# Fitting a helical minibinder to a mycobacterial PE domain

A long, helical surface poses an awkward chemical problem. Its leucines and valines offer nonpolar area to bury, but glutamates and arginines lie close by, and a binder has to cover the former without stranding the charges of the latter. The target here, a PE domain-containing protein from Mycobacteriaceae, presents just such a surface.

Target sequence: MTDNNRLSIRPDEVTEVTRQLDELANRMQRVVQTETSNLAAIASGRDEVSQRVAHTLNEVLGSFTKASDQGSNEMHEVSATLRSHAGRIAEADLAD

The starting design is an 80-residue minibinder that meets it with two helices.

Starting sequence: SKEYIRFAKKLEVRIAEVQGVLEFLYEAEKLDPGDKKIKRAIKHYERILKILKRFLKLVEFGIVVSKGLEAAKKILNGNN

Structure prediction before any mutation:
């Protein structure tokens, strides 16, 4: 029967999630590298709007910086597991 | 992903606030073209708006990836 087909992830979708995890990590790294100095320039604005923006951006950036360290390890472990799963499926197809 | 959704909402509020400031500054520039303080303020808030939009796109992509990761973990855990 086809009840297992209710699971929505296929081998190519596993590979795409792996690519997206790597891309998210890359985008986080680029934001950290690019925008840290810009946050200092924004915070030099003494008005209330600039200060609220600086606070919000620091909060988001700080969360992403923490997540970059912790998530890099988890993303690498998940990506390795997903790649191993996809590789076993691809080998089965070739053996056919 | 609840945290990313909360951040996206905060970023949207900040974008609206900055857009309001820029609308005011553009009108002020029409009244006093060449004023260096007005020009400097416009440049400041235009940079802020650009950065806020970059952060919003990053958070939105994080939401998409987070949903994909949850789905992948569910399949790995249901692997029997």
């Amino acid at each position: 029967m086809t009840d297992n087909n209710r699971l929505s992830i296929r081998p190519d979708e596993v590979t795409e999630v792996t690519r997206q995890l790597d891309e998210l990590a890359n985008r986080m790294q680029r934001v950290v590298q690019t925008e840290t100095s810009n946050l200092a320039a924004i915070a030099s604005g003494r008005d209330e709007v600039s200060q609220r923006v600086a606070h919000t951006l620091n909060e988001v950036l700080g969360s992403f910086t923490k997540a970059s360290d912790q998530g890099s390890n988890e993303m690498h472990e998940v990506s390795a597991t997903l790649r191993s799963h996809a590789g076993r499926i691809a080998e089965a197809d070739l053996a056919d | 992903s609840k945290e990313y959704i909360r951040f996206a909402k905060k970023l949207e509020v900040r974008i609206a606030e900055v857009q309001g400031v820029l609308e005011f500054l553009y009108e002020a520039e029409k009244l006093d073209p060449g004023d260096k303080k007005i020009k400097r303020a416009i440049k400041h808030y235009e940079r802020i708006l650009k950065i806020l939009k970059r952060f919003l796109k990053l958070v939105e992509f994080g939401i998409v990836v987070s949903k994909g990761l949850e789905a992948a973990k569910k399949i790995l855990n249901g692997n029997n």

Every structure and binding outcome here is computed, and none is measured. Each mutant is built from the current lead, the best design so far, and compared with it. Edits are always to the binder and come in pairs, so their separate effects have to be inferred.

## Gly62Gln/Ile75Lys

With Gly62Gln/Ile75Lys, the binder is predicted to hold the target much more tightly. On the second helix, Gly62 only grazes target Leu24, whereas glutamine lies against both Leu24 and Met28. Lys75 keeps isoleucine's contact with target Ile9 and adds a salt bridge to Glu13. Lysine plausibly suits this spot because it combines a greasy stem with a charged tip. This mutant becomes the current lead.

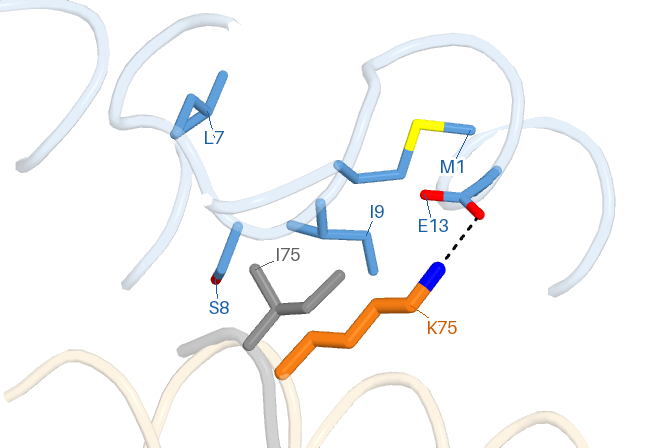
Ile75Lys near target Ile9 and Glu13, with the old side chain gray, the new one orange and target residues blue. Here and below, any dashes link polar atoms that lie close in one sampled model; the discussion ignores those that don't recur across predictions.

## Arg14Tyr/Arg47Tyr

In the Arg14Tyr/Arg47Tyr mutant, the modelled interaction is greatly weakened, and no reliable bound arrangement emerges. Arg14, on the first helix, had rested against target Arg52, Val53 and Thr56, hydrogen bonding to Thr56 and the Arg52 backbone despite the nearby like charge. Arg47 had hydrogen bonded to target Asn38. Stiff tyrosine rings probably cannot reproduce those bonds.

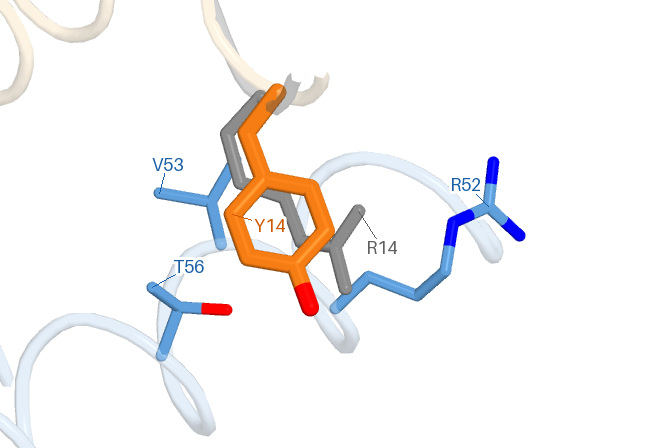
Arg14Tyr laid onto the lead's pose, with target Arg52, Val53 and Thr56.

## Glu17Asp/Leu76Met

Predicted binding drops sharply for Glu17Asp/Leu76Met, whose position on the target is uncertain. In the lead, Glu17 pairs with target Arg52, and Leu76 nestles among target Ile9, Val78 and Thr81. Aspartate may be too short for the salt bridge, or methionine may fit the patch poorly.

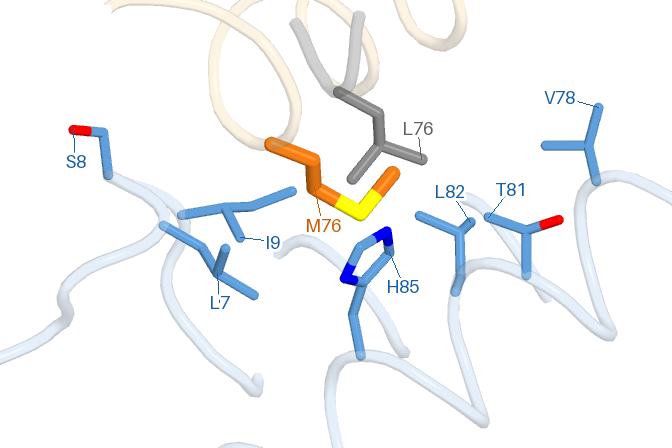
Leu76Met beside target Ile9, Val78 and Thr81.

## Leu58Ile/Lys75Ile

Once Leu58Ile/Lys75Ile is in place, the binder is expected to bind far more loosely. Ile58 keeps leucine's contacts with target Met28, Val31 and Phe64 but misses Arg27. Ile75 gives up the salt bridge to target Glu13 and has no consistent partner. The reversion hints that lysine contributed to the earlier gain, though the edit at 58 clouds the comparison.

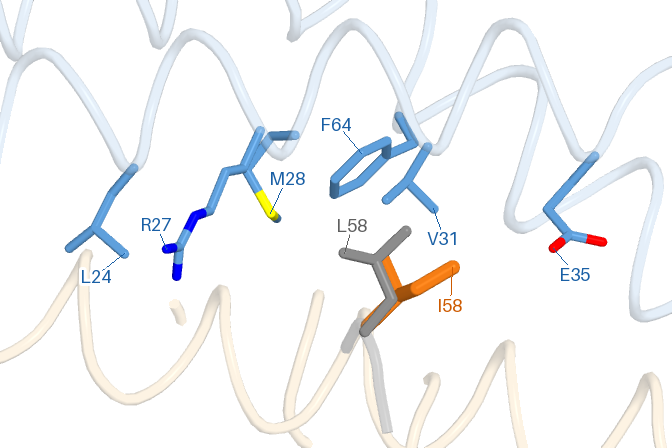
Leu58Ile among target Arg27, Met28, Val31 and Phe64.

## Leu58Asp/Asn80Ser

The computed interaction is much weaker in Leu58Asp/Asn80Ser, which cannot be placed with confidence. Asn80, in the binder's tail, had no lasting contact to lose. The likelier cause is Asp58, which would bury a charge against target Met28, Val31 and Phe64, where water could no longer stabilize it.

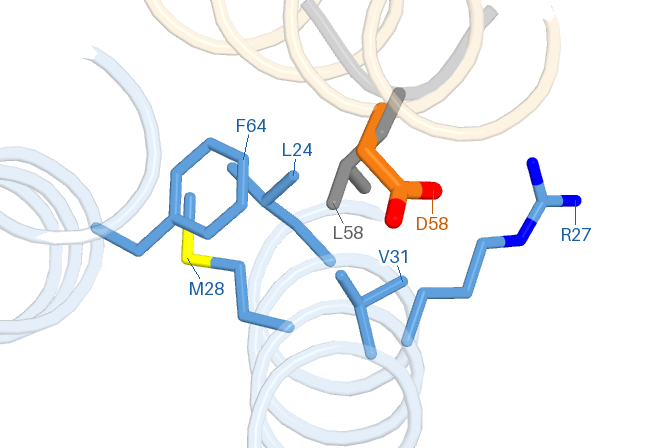
Leu58Asp laid onto the lead's pose, facing target Met28, Val31 and Phe64.

## Arg47Lys/Val65Ile

Predicted binding goes down with Arg47Lys/Val65Ile. Lysine merely brushes target Asn38, where arginine made a hydrogen bond. Ile65 still meets target Leu21 and Leu24 but loses valine's contact with Gln20. Both swaps look conservative, yet each gives up an interaction.

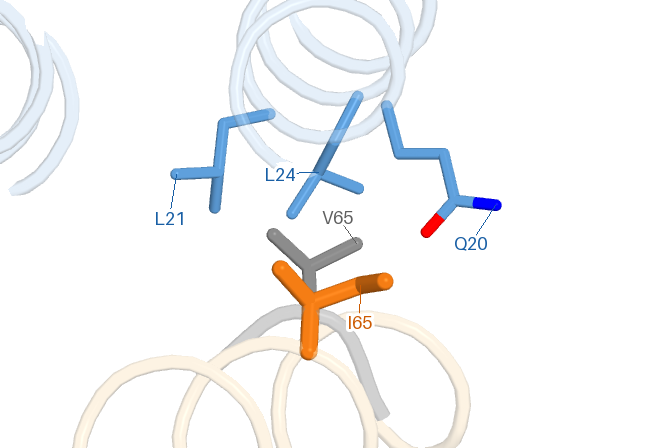
Val65Ile against target Gln20, Leu21 and Leu24.

## Gln62His/Leu69Asn

With Gln62His/Leu69Asn, the binder is modelled to grip far more loosely, without a dependable pose. Gln62 had covered target Leu24 and Met28, while Leu69 lay against target Val17, Glu74 and Met75. Polar asparagine is probably a poor cover for that largely greasy patch, and histidine may lack glutamine's flexibility.

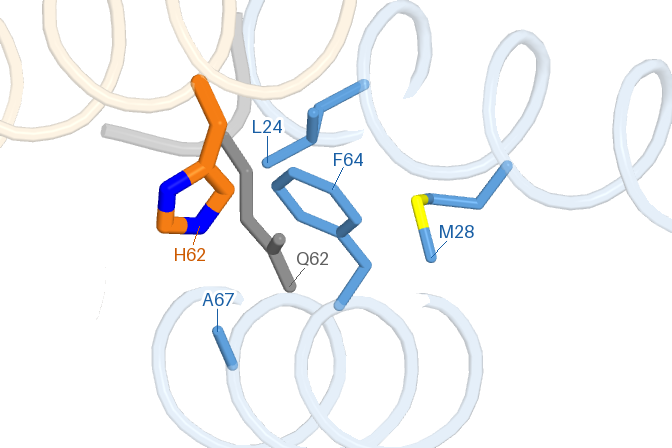
Gln62His near target Leu24, Met28 and Phe64.

## Tyr4Met/His44Thr

In Tyr4Met/His44Thr, the predicted interaction weakens. The binder also docks differently: position 4 moves from target Ala67 to Glu35, and position 44 trades a hydrogen bond with target Ser50 for one with Glu74, beside Gln70 and Gly71. Losing histidine's bond may loosen the original alignment, but the shift makes either edit hard to judge.

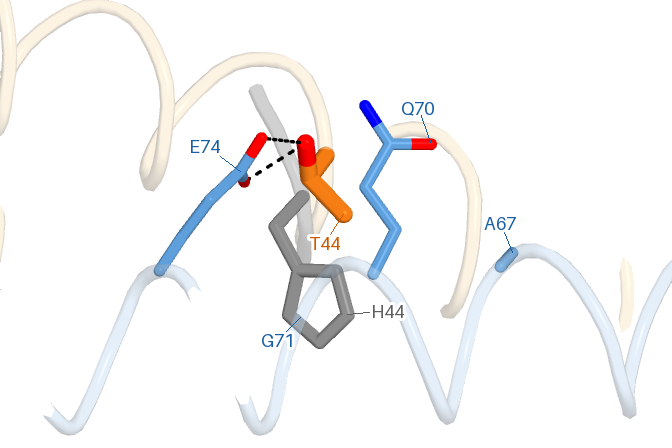
His44Thr near target Gln70, Gly71 and Glu74, with the lead laid onto the mutant's pose.

## Lys75Glu/Asn80Gln

Expected binding falls steeply for Lys75Glu/Asn80Gln. Glu75 still touches target Ile9, but the salt bridge to Glu13 is gone, and the two acids would tend to repel. Neither residue at 80 holds on to the target, so the charge reversal is the probable cause.

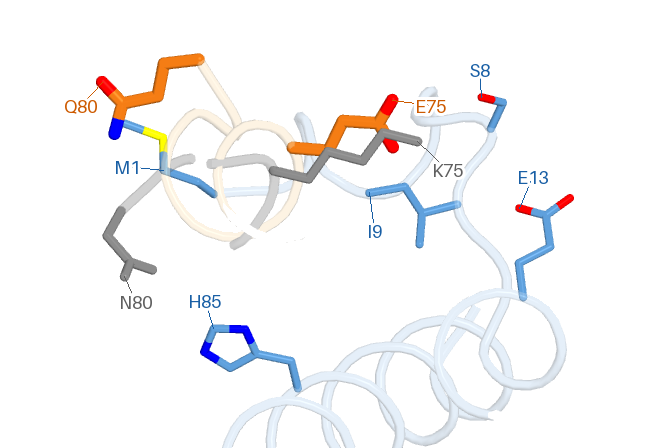
Lys75Glu/Asn80Gln, with target Ile9, Glu13 and His85.

## Tyr4Met/Ile48Met

Once Tyr4Met/Ile48Met is made, the binder is predicted to bind more tightly. Met4 lies against target Ser63 and Phe64, where tyrosine met Ala67. Met48 keeps isoleucine's contacts with target Ile42 and Val53 and also reaches Ser50, perhaps because its chain is longer and more pliable. Since Tyr4Met also appeared in a weaker mutant, its partner edit seems to matter. This mutant is now the current lead.

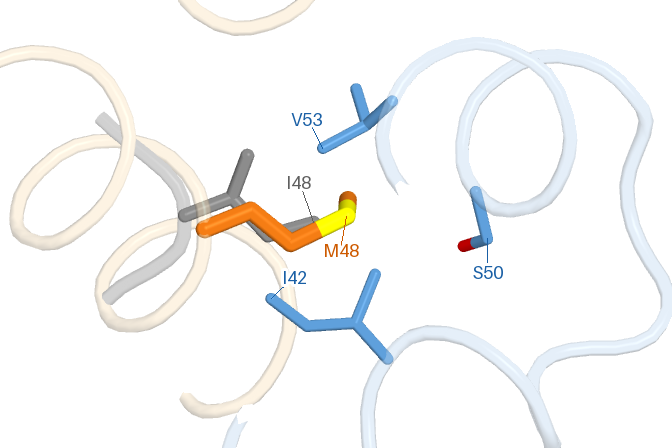
Ile48Met among target Ile42, Ser50 and Val53.

## Met4Tyr/Phe61Ile

The modelled interaction is far weaker in Met4Tyr/Phe61Ile. Tyr4 remains engaged, touching target Phe64 and Ala67 and hydrogen bonding to the Ser63 backbone. Phe61 had spread across target Glu23, Leu24 and Arg27, but isoleucine reaches only Leu24. Tyrosine served at position 4 in earlier leads, so the missing ring at 61 is the stronger suspect.

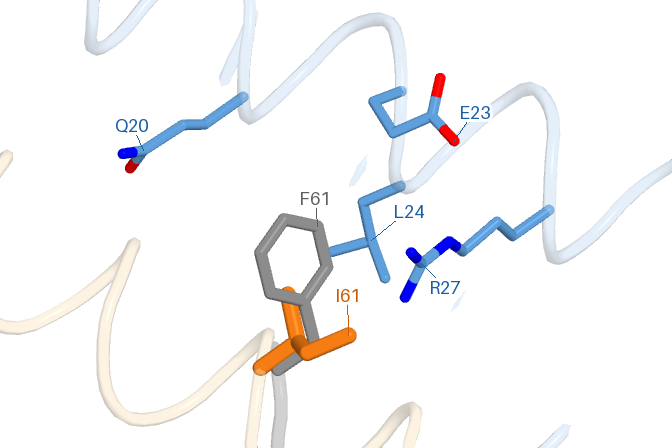
Phe61Ile beside target Glu23, Leu24 and Arg27.

## Phe7Lys/Leu76Met

Predicted binding plunges for Phe7Lys/Leu76Met, and no trustworthy complex emerges. Phe7 had covered target Glu59, Val60 and Ser63, and lysine may shield the valine poorly even with an acid nearby. Leu76Met, by target Ile9, Val78 and Thr81, again accompanies a large loss, though it is never tested alone.

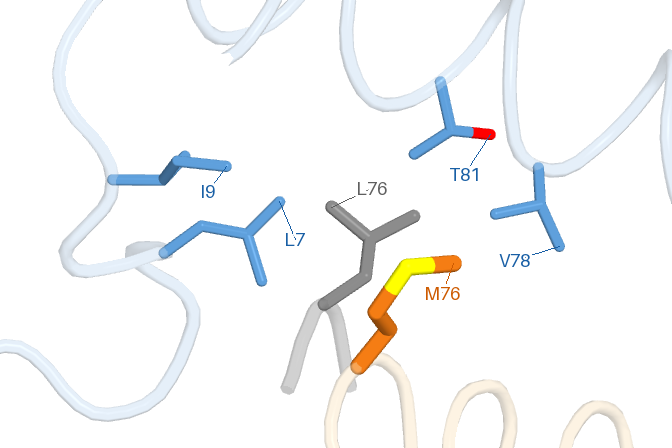
Leu76Met near target Leu7, Ile9, Val78 and Thr81.

## Lys10Gln/Glu17Lys

With Lys10Gln/Glu17Lys, the binder is expected to bind much more loosely, and its placement is unresolved. Lys10 had formed a salt bridge with target Glu59, and Glu17 with target Arg52. Glutamine removes the charge from one pair while lysine makes the other repulsive, which plausibly unmoors the first helix.

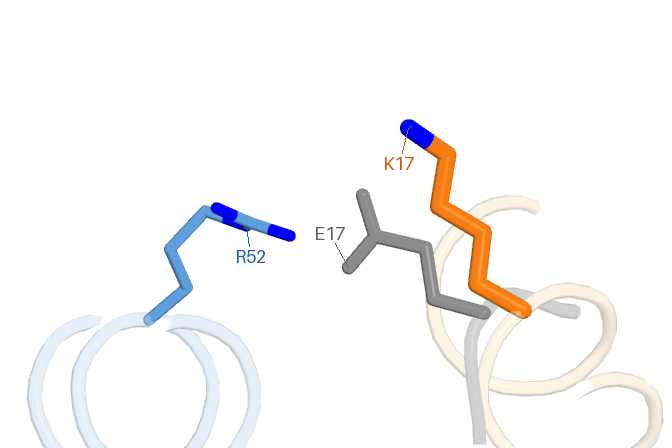
Glu17Lys laid onto the lead's pose, opposite target Arg52.

## Met4Phe/Met48Ile

In Met4Phe/Met48Ile, the computed interaction is weakened. Phe4 keeps target Phe64 but exchanges Ser63 for Ala67, and Ile48 retreats from target Ser50. The binder's Ile51 also loses target Leu57. The result supports the methionine pair without showing which member matters more.

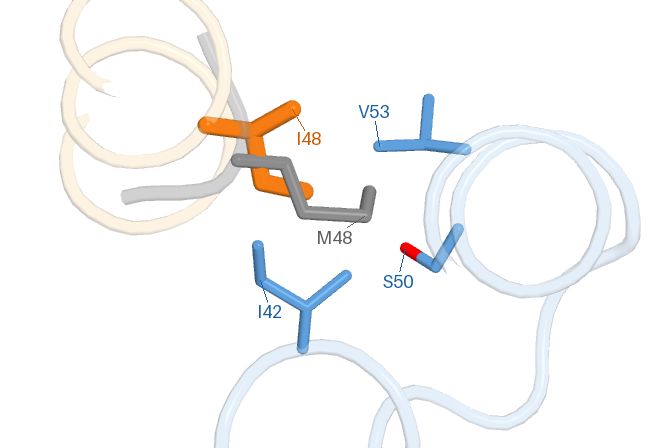
Met48Ile with target Ile42, Ser50 and Val53.

## Phe7Leu/Leu76Ile

Predicted binding goes up with Phe7Leu/Leu76Ile. Leu7 keeps target Glu59 and Val60 while releasing Ser63, so a ring appears unnecessary here. Ile76 retains target Ile9, Val78 and Thr81 and adds Leu82. Elsewhere, the binder's Arg6 and Lys50 gain salt bridges to target Glu59 and Glu35, respectively, suggesting a subtle reseating. This mutant takes over as the current lead.

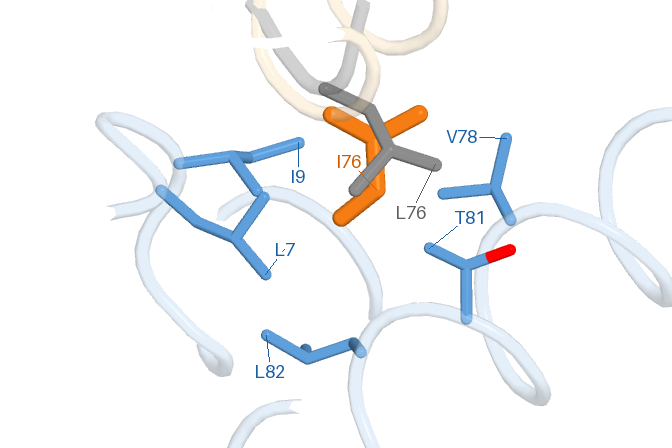
Leu76Ile among target Ile9, Val78, Thr81 and Leu82.

## Met48Ile/Phe55Met

Once Met48Ile/Phe55Met is introduced, the modelled grip loosens. Ile48 again falls short of target Ser50. Met55 keeps phenylalanine's contacts with target Val31, Leu57 and Leu61 but swaps Val60 for Met28. Polar links to target Thr34, Glu35 and Asn38 also disappear, so a changed fit in the core may disturb the rim.

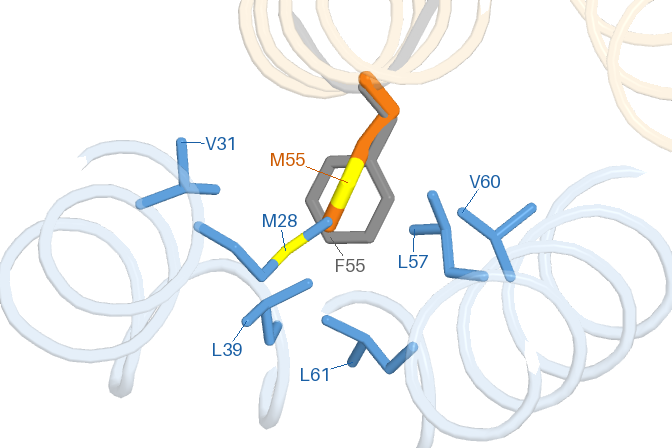
Phe55Met among target Met28, Val31, Leu57, Val60 and Leu61.

## Arg54Asp/Gly78Trp

The predicted interaction is weaker in Arg54Asp/Gly78Trp. Arg54 had leaned on target Val31, hydrogen bonded to Thr34 and paired with Glu35. Aspartate loses all of this and sets a negative charge beside that glutamate. Position 78, in the binder's tail, stays unengaged even as tryptophan, which points to Asp54 as the cause.

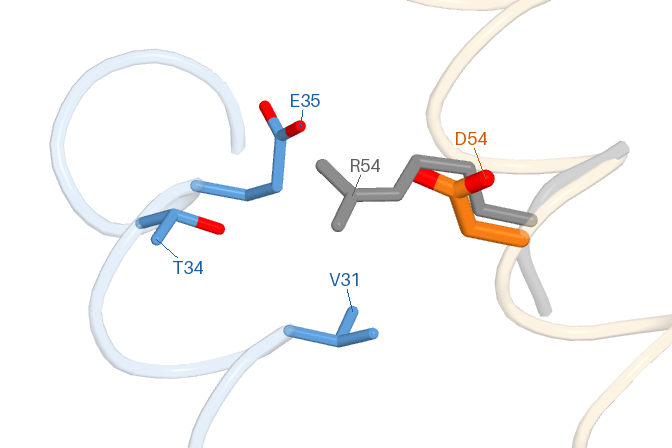
Arg54Asp near target Val31, Thr34 and Glu35.

## Leu11Asn/Phe55Ile

Computed binding drops heavily for Leu11Asn/Phe55Ile, leaving no credible docked structure. Leu11 had rested on target Thr56 and Val60, and Phe55 on target Val31, Leu57, Val60 and Leu61. A polar residue on one helix and a smaller one on the other probably leave this shared nonpolar patch badly covered.

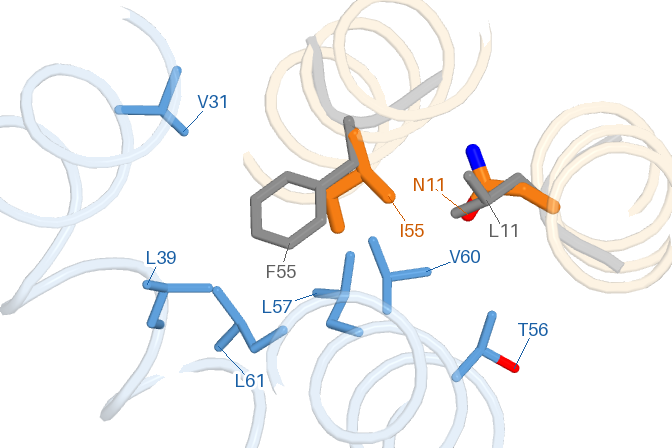
Leu11Asn/Phe55Ile laid onto the lead's pose, with target Val31, Thr56, Leu57, Val60 and Leu61.

## Leu11Lys/Leu52Val

With Leu11Lys/Leu52Val, the binder is predicted to hold far more loosely, and its pose is in doubt. Lysine would bring a charge to the spot where Leu11 meets target Thr56 and Val60. Valine may be too short to fill Leu52's place against target Val53 and Leu57.

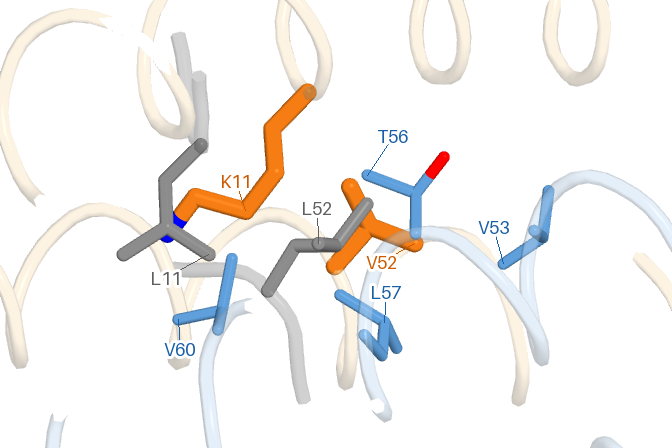
Leu11Lys/Leu52Val beside target Val53, Thr56, Leu57 and Val60.

## The resulting design

The best design overall carries Tyr4Met/Phe7Leu/Ile48Met/Gly62Gln/Ile75Lys/Leu76Ile. It is predicted to bind far better than the starting design, with a confidently modelled interface.

Final sequence: SKEMIRLAKKLEVRIAEVQGVLEFLYEAEKLDPGDKKIKRAIKHYERMLKILKRFLKLVEFQIVVSKGLEAAKKKINGNN

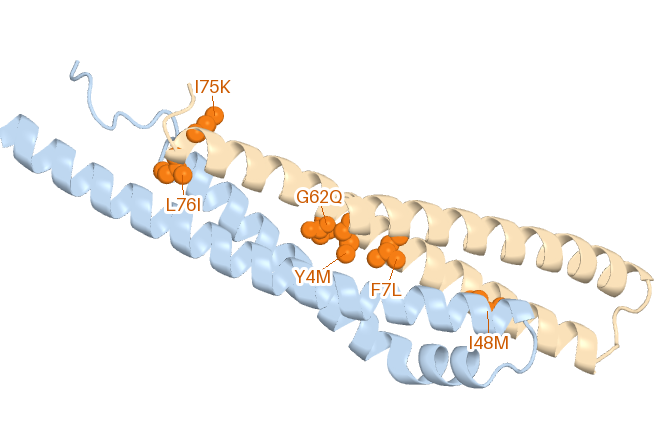
The final complex, with the target pale blue, the binder pale orange and side chains that differ from the start as orange spheres.

## What this target wants

The predictions favor a continuous nonpolar core. On the binder, Leu7, Leu11, Leu52 and Phe55 cover the stretch around target Val53, Leu57 and Val60. Leu58, Phe61, Val65 and Leu69 continue the stripe from target Val31 down to Val17, and Ile76 finishes it at Ile9 and Leu82. Shape appears to matter too, with rings preferred at binder positions 55 and 61, flexible methionines at 4 and 48, and glutamine at 62.

Around that core, the models favor long side chains of complementary charge: binder Lys75 for target Glu13, Arg54 for Glu35, Lys10 for Glu59 and Glu17 for Arg52. The binder's Arg14, His44 and Arg47 supply hydrogen bonds that look worth keeping.

The predictions argue against charged or small polar residues in the core, acids facing the target's glutamates, and the assumption that a similar side chain is a safe substitute. The binder's tail positions 78 and 80 show no sign of offering extra grip.